Biochemist: Which surface of the target, a phage-related protein from Mycobacteriaceae, does this nanobody cover?

The target is: MKQIAWAGRALEDLKGFPREIVQRAGYQLFLLQTGELPKGAKPMPRIGSGCLELVVNGNGTWFRLLVAPNVDADTIWVLHCFQKKTNQTAAGDIQLAQQRLRQIP

The starting binder is: DVQLVESGGGLVQPGGSLRLSCAASGRTFSSYDMGWFRQAPGKEREFIGAITSSGGKTYYAVSEKGRFTISRDNSKNTLYLQMNSLRPEDTAVYYCAALEMFIADNPRRFVDYWGQGTLVTVSS

Predicted starting complex, target first:
Amino acid sequence: MKQIAWAGRALEDLKGFPREIVQRAGYQLFLLQTGELPKGAKPMPRIGSGCLELVVNGNGTWFRLLVAPNVDADTIWVLHCFQKKTNQTAAGDIQLAQQRLRQIP
Amino acid sequence: DVQLVESGGGLVQPGGSLRLSCAASGRTFSSYDMGWFRQAPGKEREFIGAITSSGGKTYYAVSEKGRFTISRDNSKNTLYLQMNSLRPEDTAVYYCAALEMFIADNPRRFVDYWGQGTLVTVSS
């Protein structure tokens, strides 16, 4: 079963979200650890091959996790966790995830 | 806040079975992922398994696969651990836990609330 690693401030940012969002995010990551694809996960090739955007919504708010599940055989990297104002992922969030992905050894 | 109280511990012979319960009060139980841990004398507290609040998915530590079953009844605010084929090595204090989030590789890191523990002794 793959391990979870956190790039930059991804974990701290996630913990700042409402508790129900944090728990739903954990469930999405658990599905990835078991080899299942979370419902609504979106490929994000602009970040890198195999990268995904995970959907975590609650109470009319939109939260996302940008992940690299295949950097190596044993690790899922959480690159960036953020709240979005629309259903579109902002260029700045993509750029941050790209930067953090490049910094993984 | 969540208050967690384990029960059902006791003395059981090797090869026997035991069912532990964890009663939750306070905040809504059904919104928490839940876990079971144990601590044998002189050892670190060890993860047994977890169950998600929303998907009904369970995860077990590799060493416990096939002997232990985690379940929950959200209408009764209760978490269960069914333990079968018990061995002396299973002797420990058993704790339920409410999880900040469930991460399978290091779930102890993300515990919000711990129960008080219930002792299970496996001895002839």

Structural biologist: A mostly helical face and the neighbouring N-terminal strand. The structures and outcomes here are all computed, with nothing measured. Numbering runs sequentially along each chain, not by an antibody scheme.

Biochemist: The first design pairs S31T in CDR1 with D105P in CDR3. What happens?

Structural biologist: Binder Ser31 hydrogen-bonds to target Arg19, while binder Asp105 touches target Gln3 and bonds to Gln33 and the Ile4 backbone. Predicted binding is about the same, so the start remains the incumbent. Threonine keeps its bond; proline loses steady contact, at no evident cost.

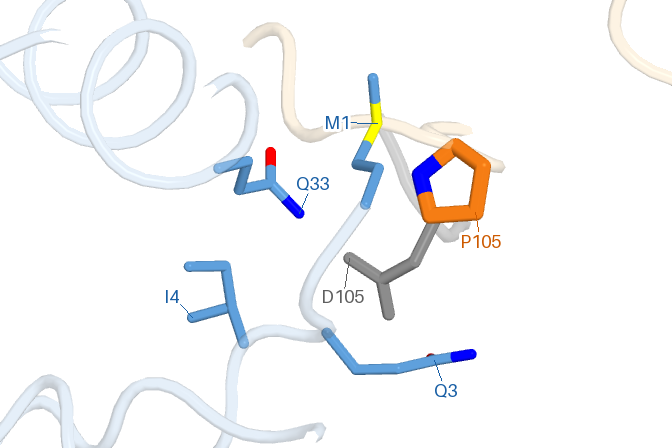
D105P near target Met1, Gln3, Ile4 and Gln33, with the old side chain gray, the new orange and target residues blue. Only one of the repeated predictions is pictured each time, with dashes for its possible hydrogen bonds; a bond that most other predictions lack is treated as absent in the text.

Biochemist: What about F102H, in CDR3?

Structural biologist: The phenylalanine rests against target Phe30. This design is a poorer predicted binder and cannot be placed reliably. Histidine is probably too polar for that aromatic patch.

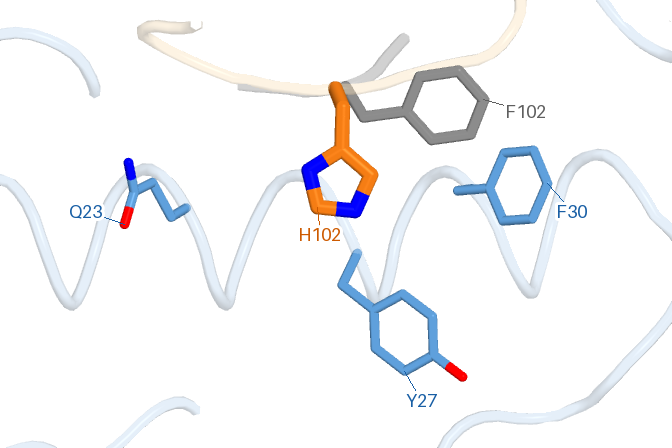
F102H beside target Gln23, Tyr27 and Phe30.

Biochemist: K57R changes a CDR2 lysine lying against target Tyr27. How does it fare?

Structural biologist: It is expected to be a stronger binder and becomes the incumbent. Arginine hydrogen-bonds to target Tyr27, packs against it and Phe30, and forms a salt bridge with Glu36. Its flat, charged tip plausibly suits both rings and acid, though a few CDR3 contacts lapse.

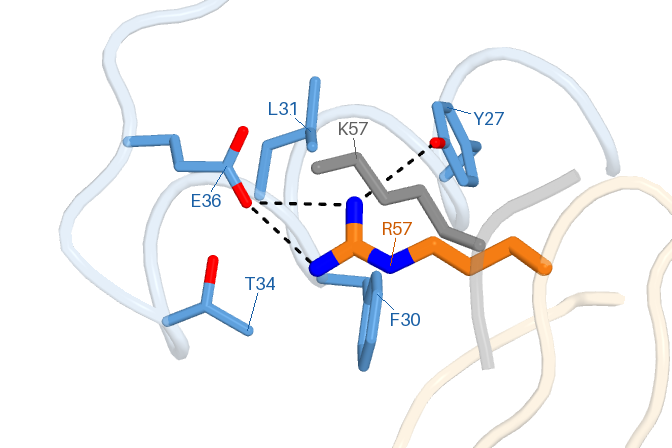
K57R with target Tyr27, Phe30 and Glu36.

Biochemist: And R109L, where a CDR3 arginine only grazes target Trp6, Leu11 and Lys15?

Structural biologist: That gives a poorer predicted binder. Leucine finds no stable partner, and the contacts offer little explanation.

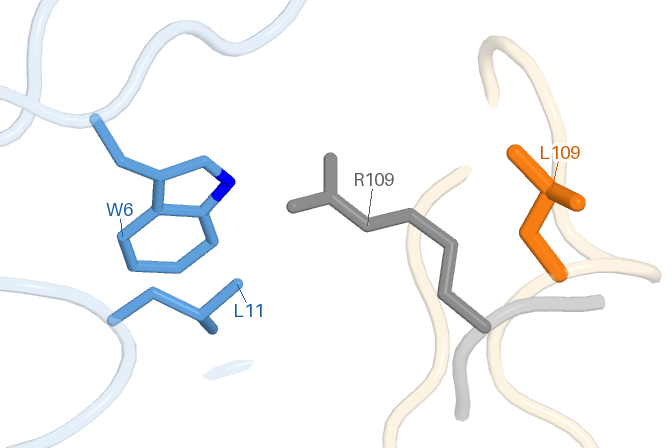
R109L near target Trp6 and Leu11.

Biochemist: Suppose F102I comes with R109N?

Structural biologist: The phenylalanine now meets target Tyr27 and Phe30, while the arginine is peripheral. A much weaker binder is expected, with no dependable pose. Losing the ring may matter, but either swap could contribute.

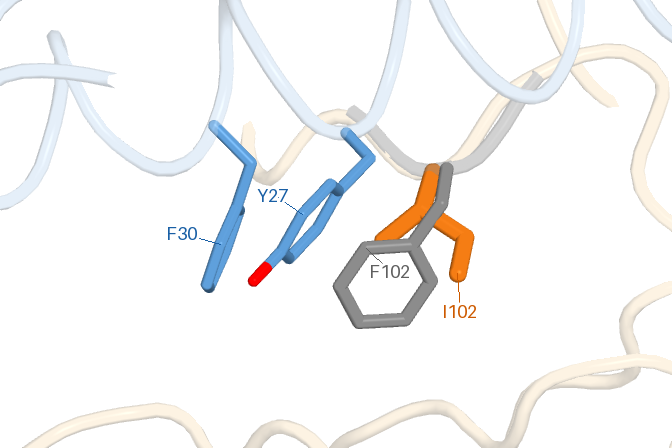
F102I beside target Tyr27 and Phe30.

Biochemist: What of D33N in CDR1 with I103N in CDR3?

Structural biologist: The aspartate brushes target Gln23, and the isoleucine sits on target Gly26. The pair makes a far poorer predicted binder whose placement is uncertain. A polar amide may suit that nonpolar spot badly, though neither swap is tested alone.

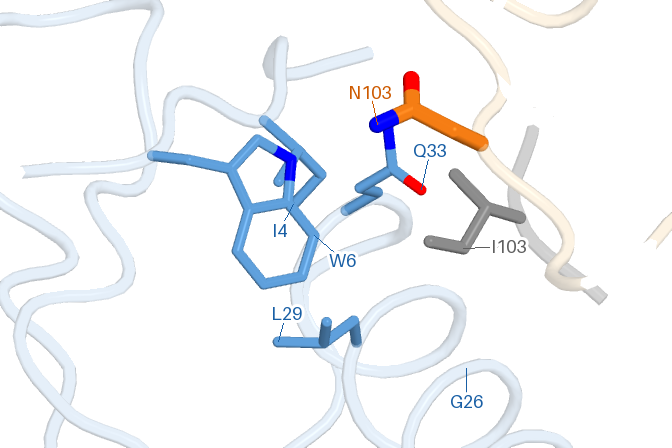
I103N among target Ile4, Trp6, Gly26 and Leu29.

Biochemist: How about F102M with R109H?

Structural biologist: These again replace the ring on target Tyr27 and Phe30 and the peripheral arginine. The design is expected to be a far weaker binder. Methionine keeps only Phe30, and histidine holds nothing steadily. A flexible chain may not substitute for the ring, but the two effects are entangled.

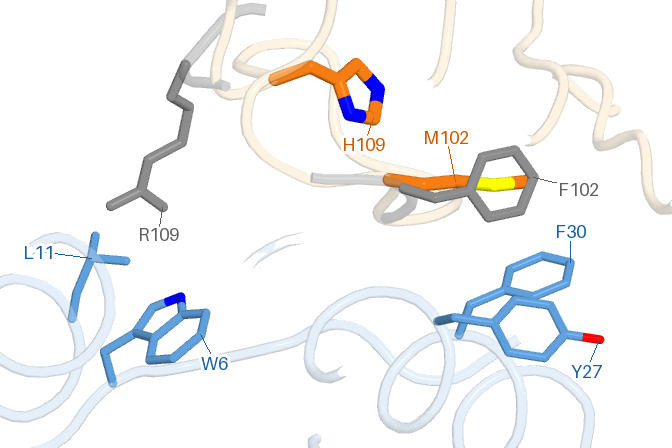
F102M and R109H with target Trp6, Leu11, Tyr27 and Phe30.

Biochemist: R57I replaces the arginine that engages target Tyr27, Phe30 and Glu36. What follows?

Structural biologist: A poorer predicted binder, so arginine stays. Isoleucine still touches Tyr27 but offers neither hydrogen bond nor salt bridge, suggesting that packing alone is worth less here.

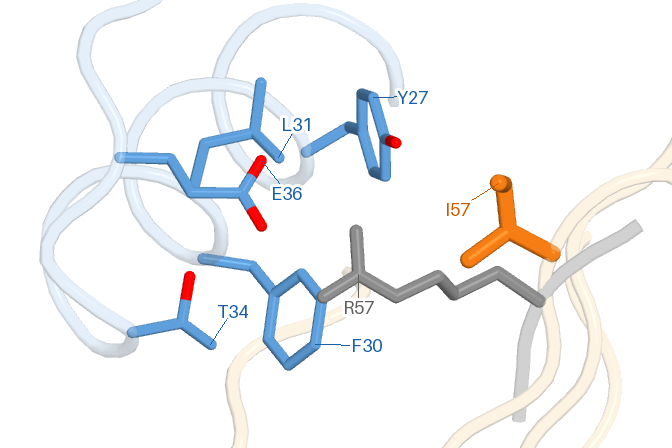
R57I with target Tyr27, Phe30 and Glu36.

Biochemist: And N106Q, at a CDR3 asparagine without a stable target contact?

Structural biologist: This is a better predicted binder and the new incumbent. Glutamine hydrogen-bonds to the backbone of target Ile4, probably because its extra methylene lets the amide reach the strand. Nearby packing grows, although binder Arg57 loses its salt bridge.

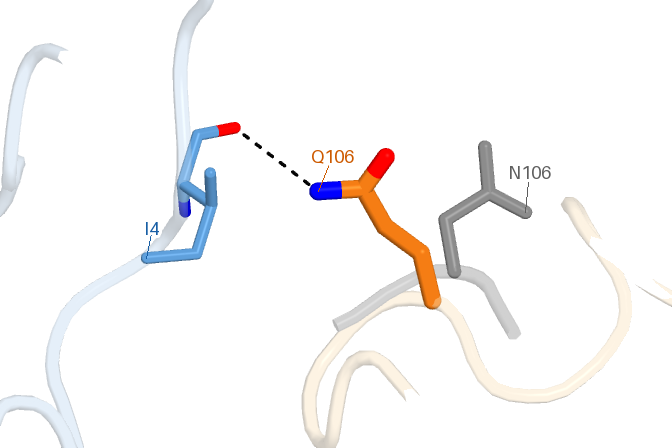
N106Q beside target Ile4.

Biochemist: What does S31D do, with that serine now just skimming target Arg19 and Gln23?

Structural biologist: Predicted binding is essentially unchanged, and the incumbent stands. Aspartate skims the same residues, apparently too loosely to exploit the arginine's charge.

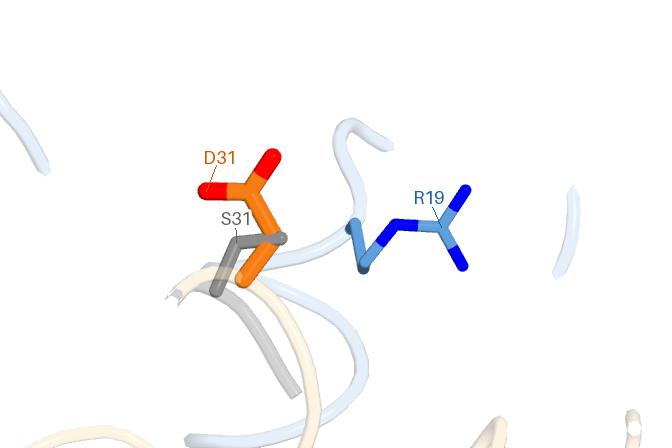
S31D near target Arg19.

Biochemist: What about A104R, in CDR3?

Structural biologist: The alanine nestles against target Met1 and Phe30, its backbone bonding to Gln33. The swap yields a much poorer predicted binder. Arginine keeps the packing but loses the bond, perhaps because its bulk displaces the loop.

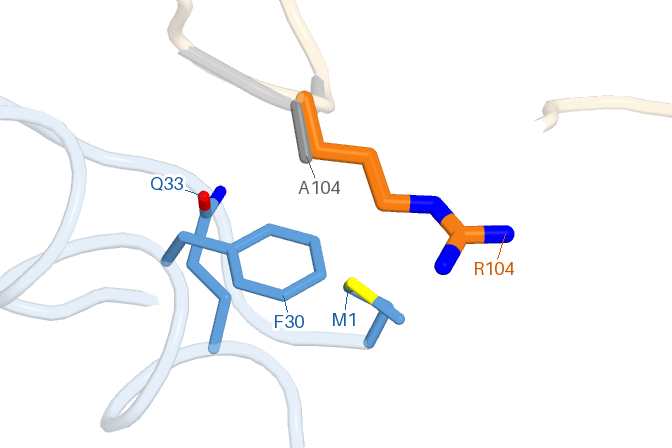
A104R among target Met1, Phe30 and Gln33.

Biochemist: And L99T with F110R, in the same loop?

Structural biologist: The leucine's backbone bonds to target Gln23, and the phenylalanine leans on target Leu11. A far weaker binder is expected, and no trustworthy pose emerges. Arginine may be unwelcome beside the target's nonpolar Leu11 and positive Lys15, though L99T could share the blame.

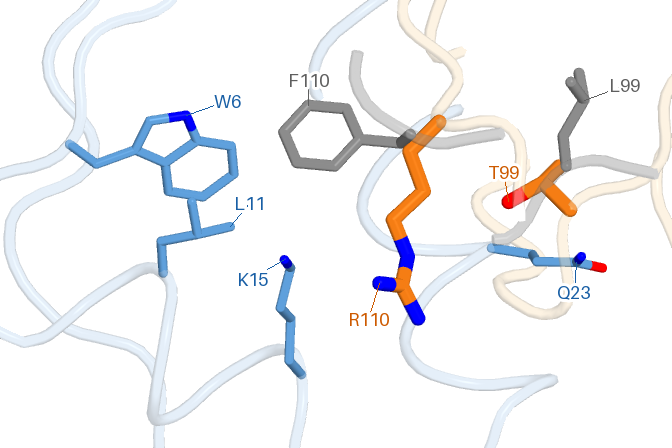
F110R and L99T, laid onto the earlier design's pose, with target Trp6, Leu11, Lys15 and Gln23.

Biochemist: M101P alters a CDR3 methionine touching target Trp6, Leu14, Val22 and Gly26. With what result?

Structural biologist: It is a far poorer predicted binder, without a reliable placement. Proline probably cannot fill that hydrophobic hollow and may also distort the loop.

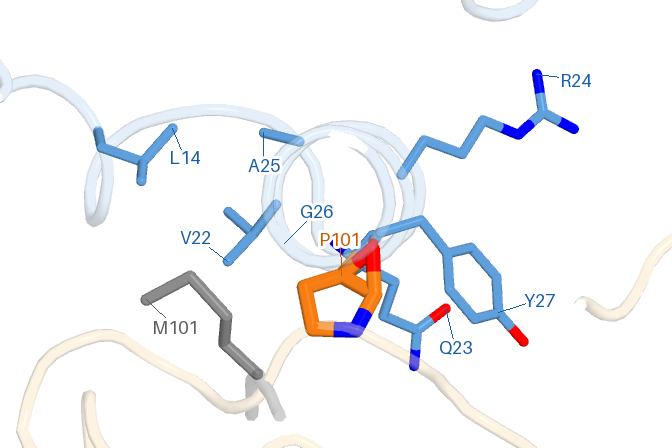
M101P near target Leu14, Val22 and Gly26.

Biochemist: What if two acids lengthen together, D33E and D112E?

Structural biologist: Binder Asp33 now packs against target Gln23 and makes a backbone bond to it; Asp112, in CDR3, has no steady partner. The design is expected to be a stronger binder, and both swaps carry forward. Binder Glu33 still touches Gln23, while Glu112 forms a salt bridge with target Arg19. That added reach may explain the gain, but neither swap is isolated.

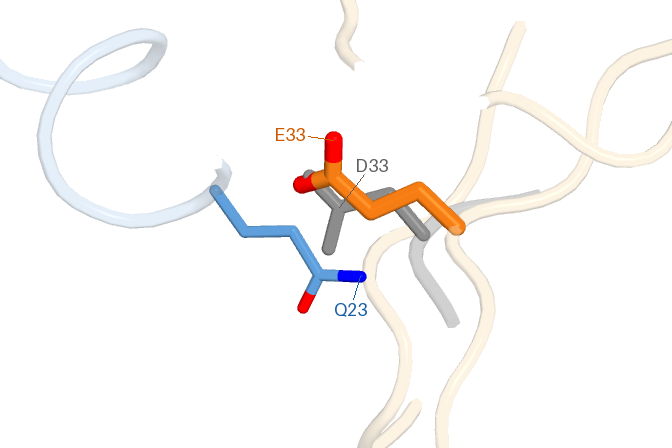
D33E beside target Gln23.

Biochemist: And S54I, at a CDR2 serine making no lasting contact?

Structural biologist: A better predicted binder results and takes over as incumbent. Isoleucine lies against target Gln23, Arg24 and Tyr27, likely covering helix surface that serine leaves open. Binder Arg57 also regains its salt bridge.

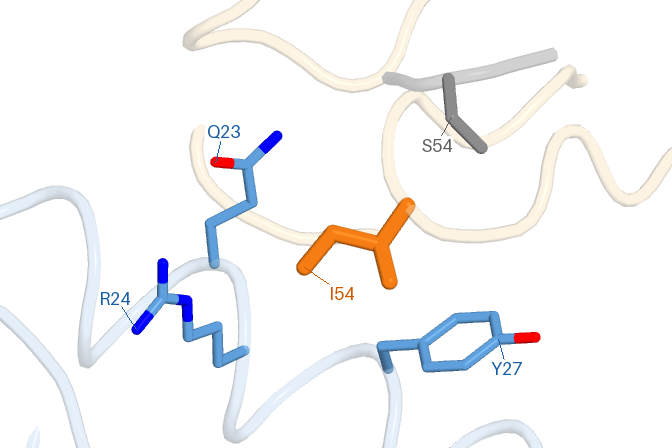
S54I with target Gln23, Arg24 and Tyr27, the old binder laid onto the new pose.

Biochemist: E100W replaces a CDR3 glutamate salt-bridged to target Lys15. How does that compare?

Structural biologist: It is expected to be a weaker binder. Tryptophan touches target Leu11, Lys15 and Val22, but the extra packing seemingly fails to repay the lost charge pair.

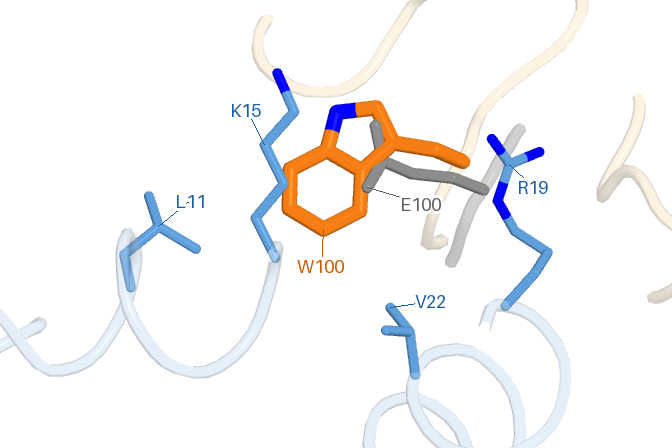
E100W among target Leu11, Lys15, Arg19 and Val22.

Biochemist: What about D105Y?

Structural biologist: As at the start, the aspartate touches target Gln3 and bonds to Gln33 and the Ile4 backbone. This design is a much poorer predicted binder. Tyrosine instead bonds to the backbone of target Met1 and lies along Met1, Lys2 and Gln3. Since proline is tolerated in the first design, bulk is a likelier cause than the lost bonds alone.

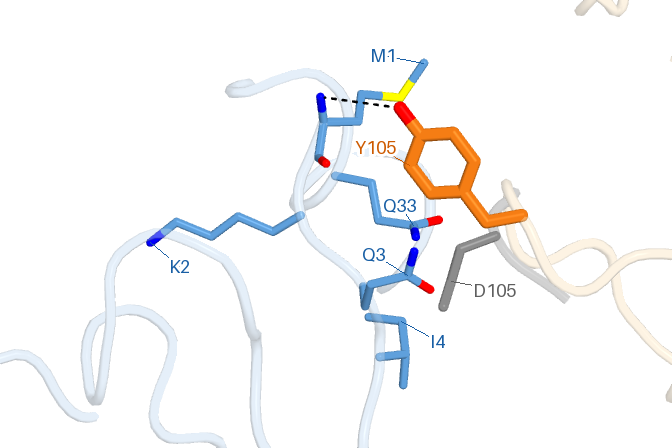
D105Y with target Met1, Lys2, Gln3, Ile4 and Gln33.

Biochemist: And E33S, where the glutamate now both packs against and hydrogen-bonds to target Gln23?

Structural biologist: It is a comparable predicted binder, so the incumbent stays. Serine also bonds to Gln23, suggesting that neither length nor charge is essential here.

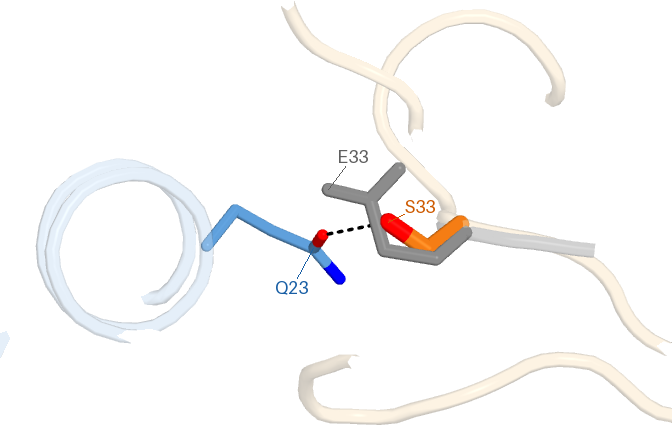
E33S beside target Gln23.

Biochemist: Which design comes out best overall?

Structural biologist: The one carrying D33E, S54I, K57R, N106Q and D112E. It is a far better predicted binder than the start, with a confidently modelled interface.

Its sequence is: DVQLVESGGGLVQPGGSLRLSCAASGRTFSSYEMGWFRQAPGKEREFIGAITSIGGRTYYAVSEKGRFTISRDNSKNTLYLQMNSLRPEDTAVYYCAALEMFIADQPRRFVEYWGQGTLVTVSS

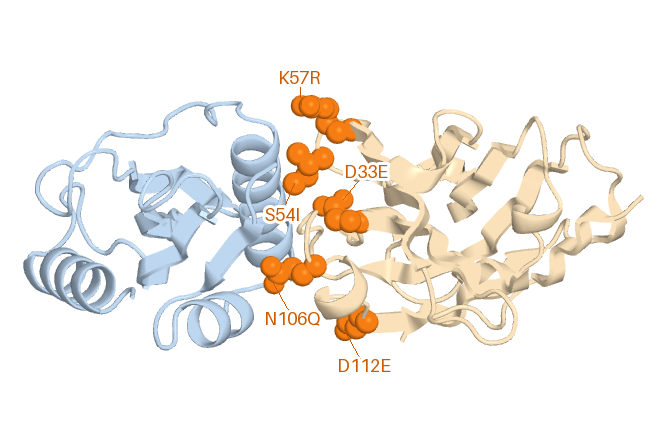
The whole final complex, target pale blue and binder pale orange, with side chains that differ from the start as orange spheres.

Biochemist: So what does this target want from a binder?

Structural biologist: The predictions favor a hydrophobic CDR3 core: binder Met101 among target Trp6, Leu14 and Val22, and binder Phe102 on target Phe30, probably supported by the binder's Ile103 and Phe110. Beside these, they favor a small Ala104 and a Gln106 long enough to reach the target's strand. In CDR2, nonpolar Ile54 and flat-tipped Arg57 cover target Tyr27.

Around that core, they favor complementary charges, with binder Arg57, Glu100 and probably Glu112 meeting target Glu36, Lys15 and Arg19, respectively. Binder positions 31 and 33 accept some polar alternatives. The predictions argue against polar residues or proline in the hydrophobic core, bulky replacements at binder positions 100, 104 and 105, and replacing binder Arg109, however little it appears to touch.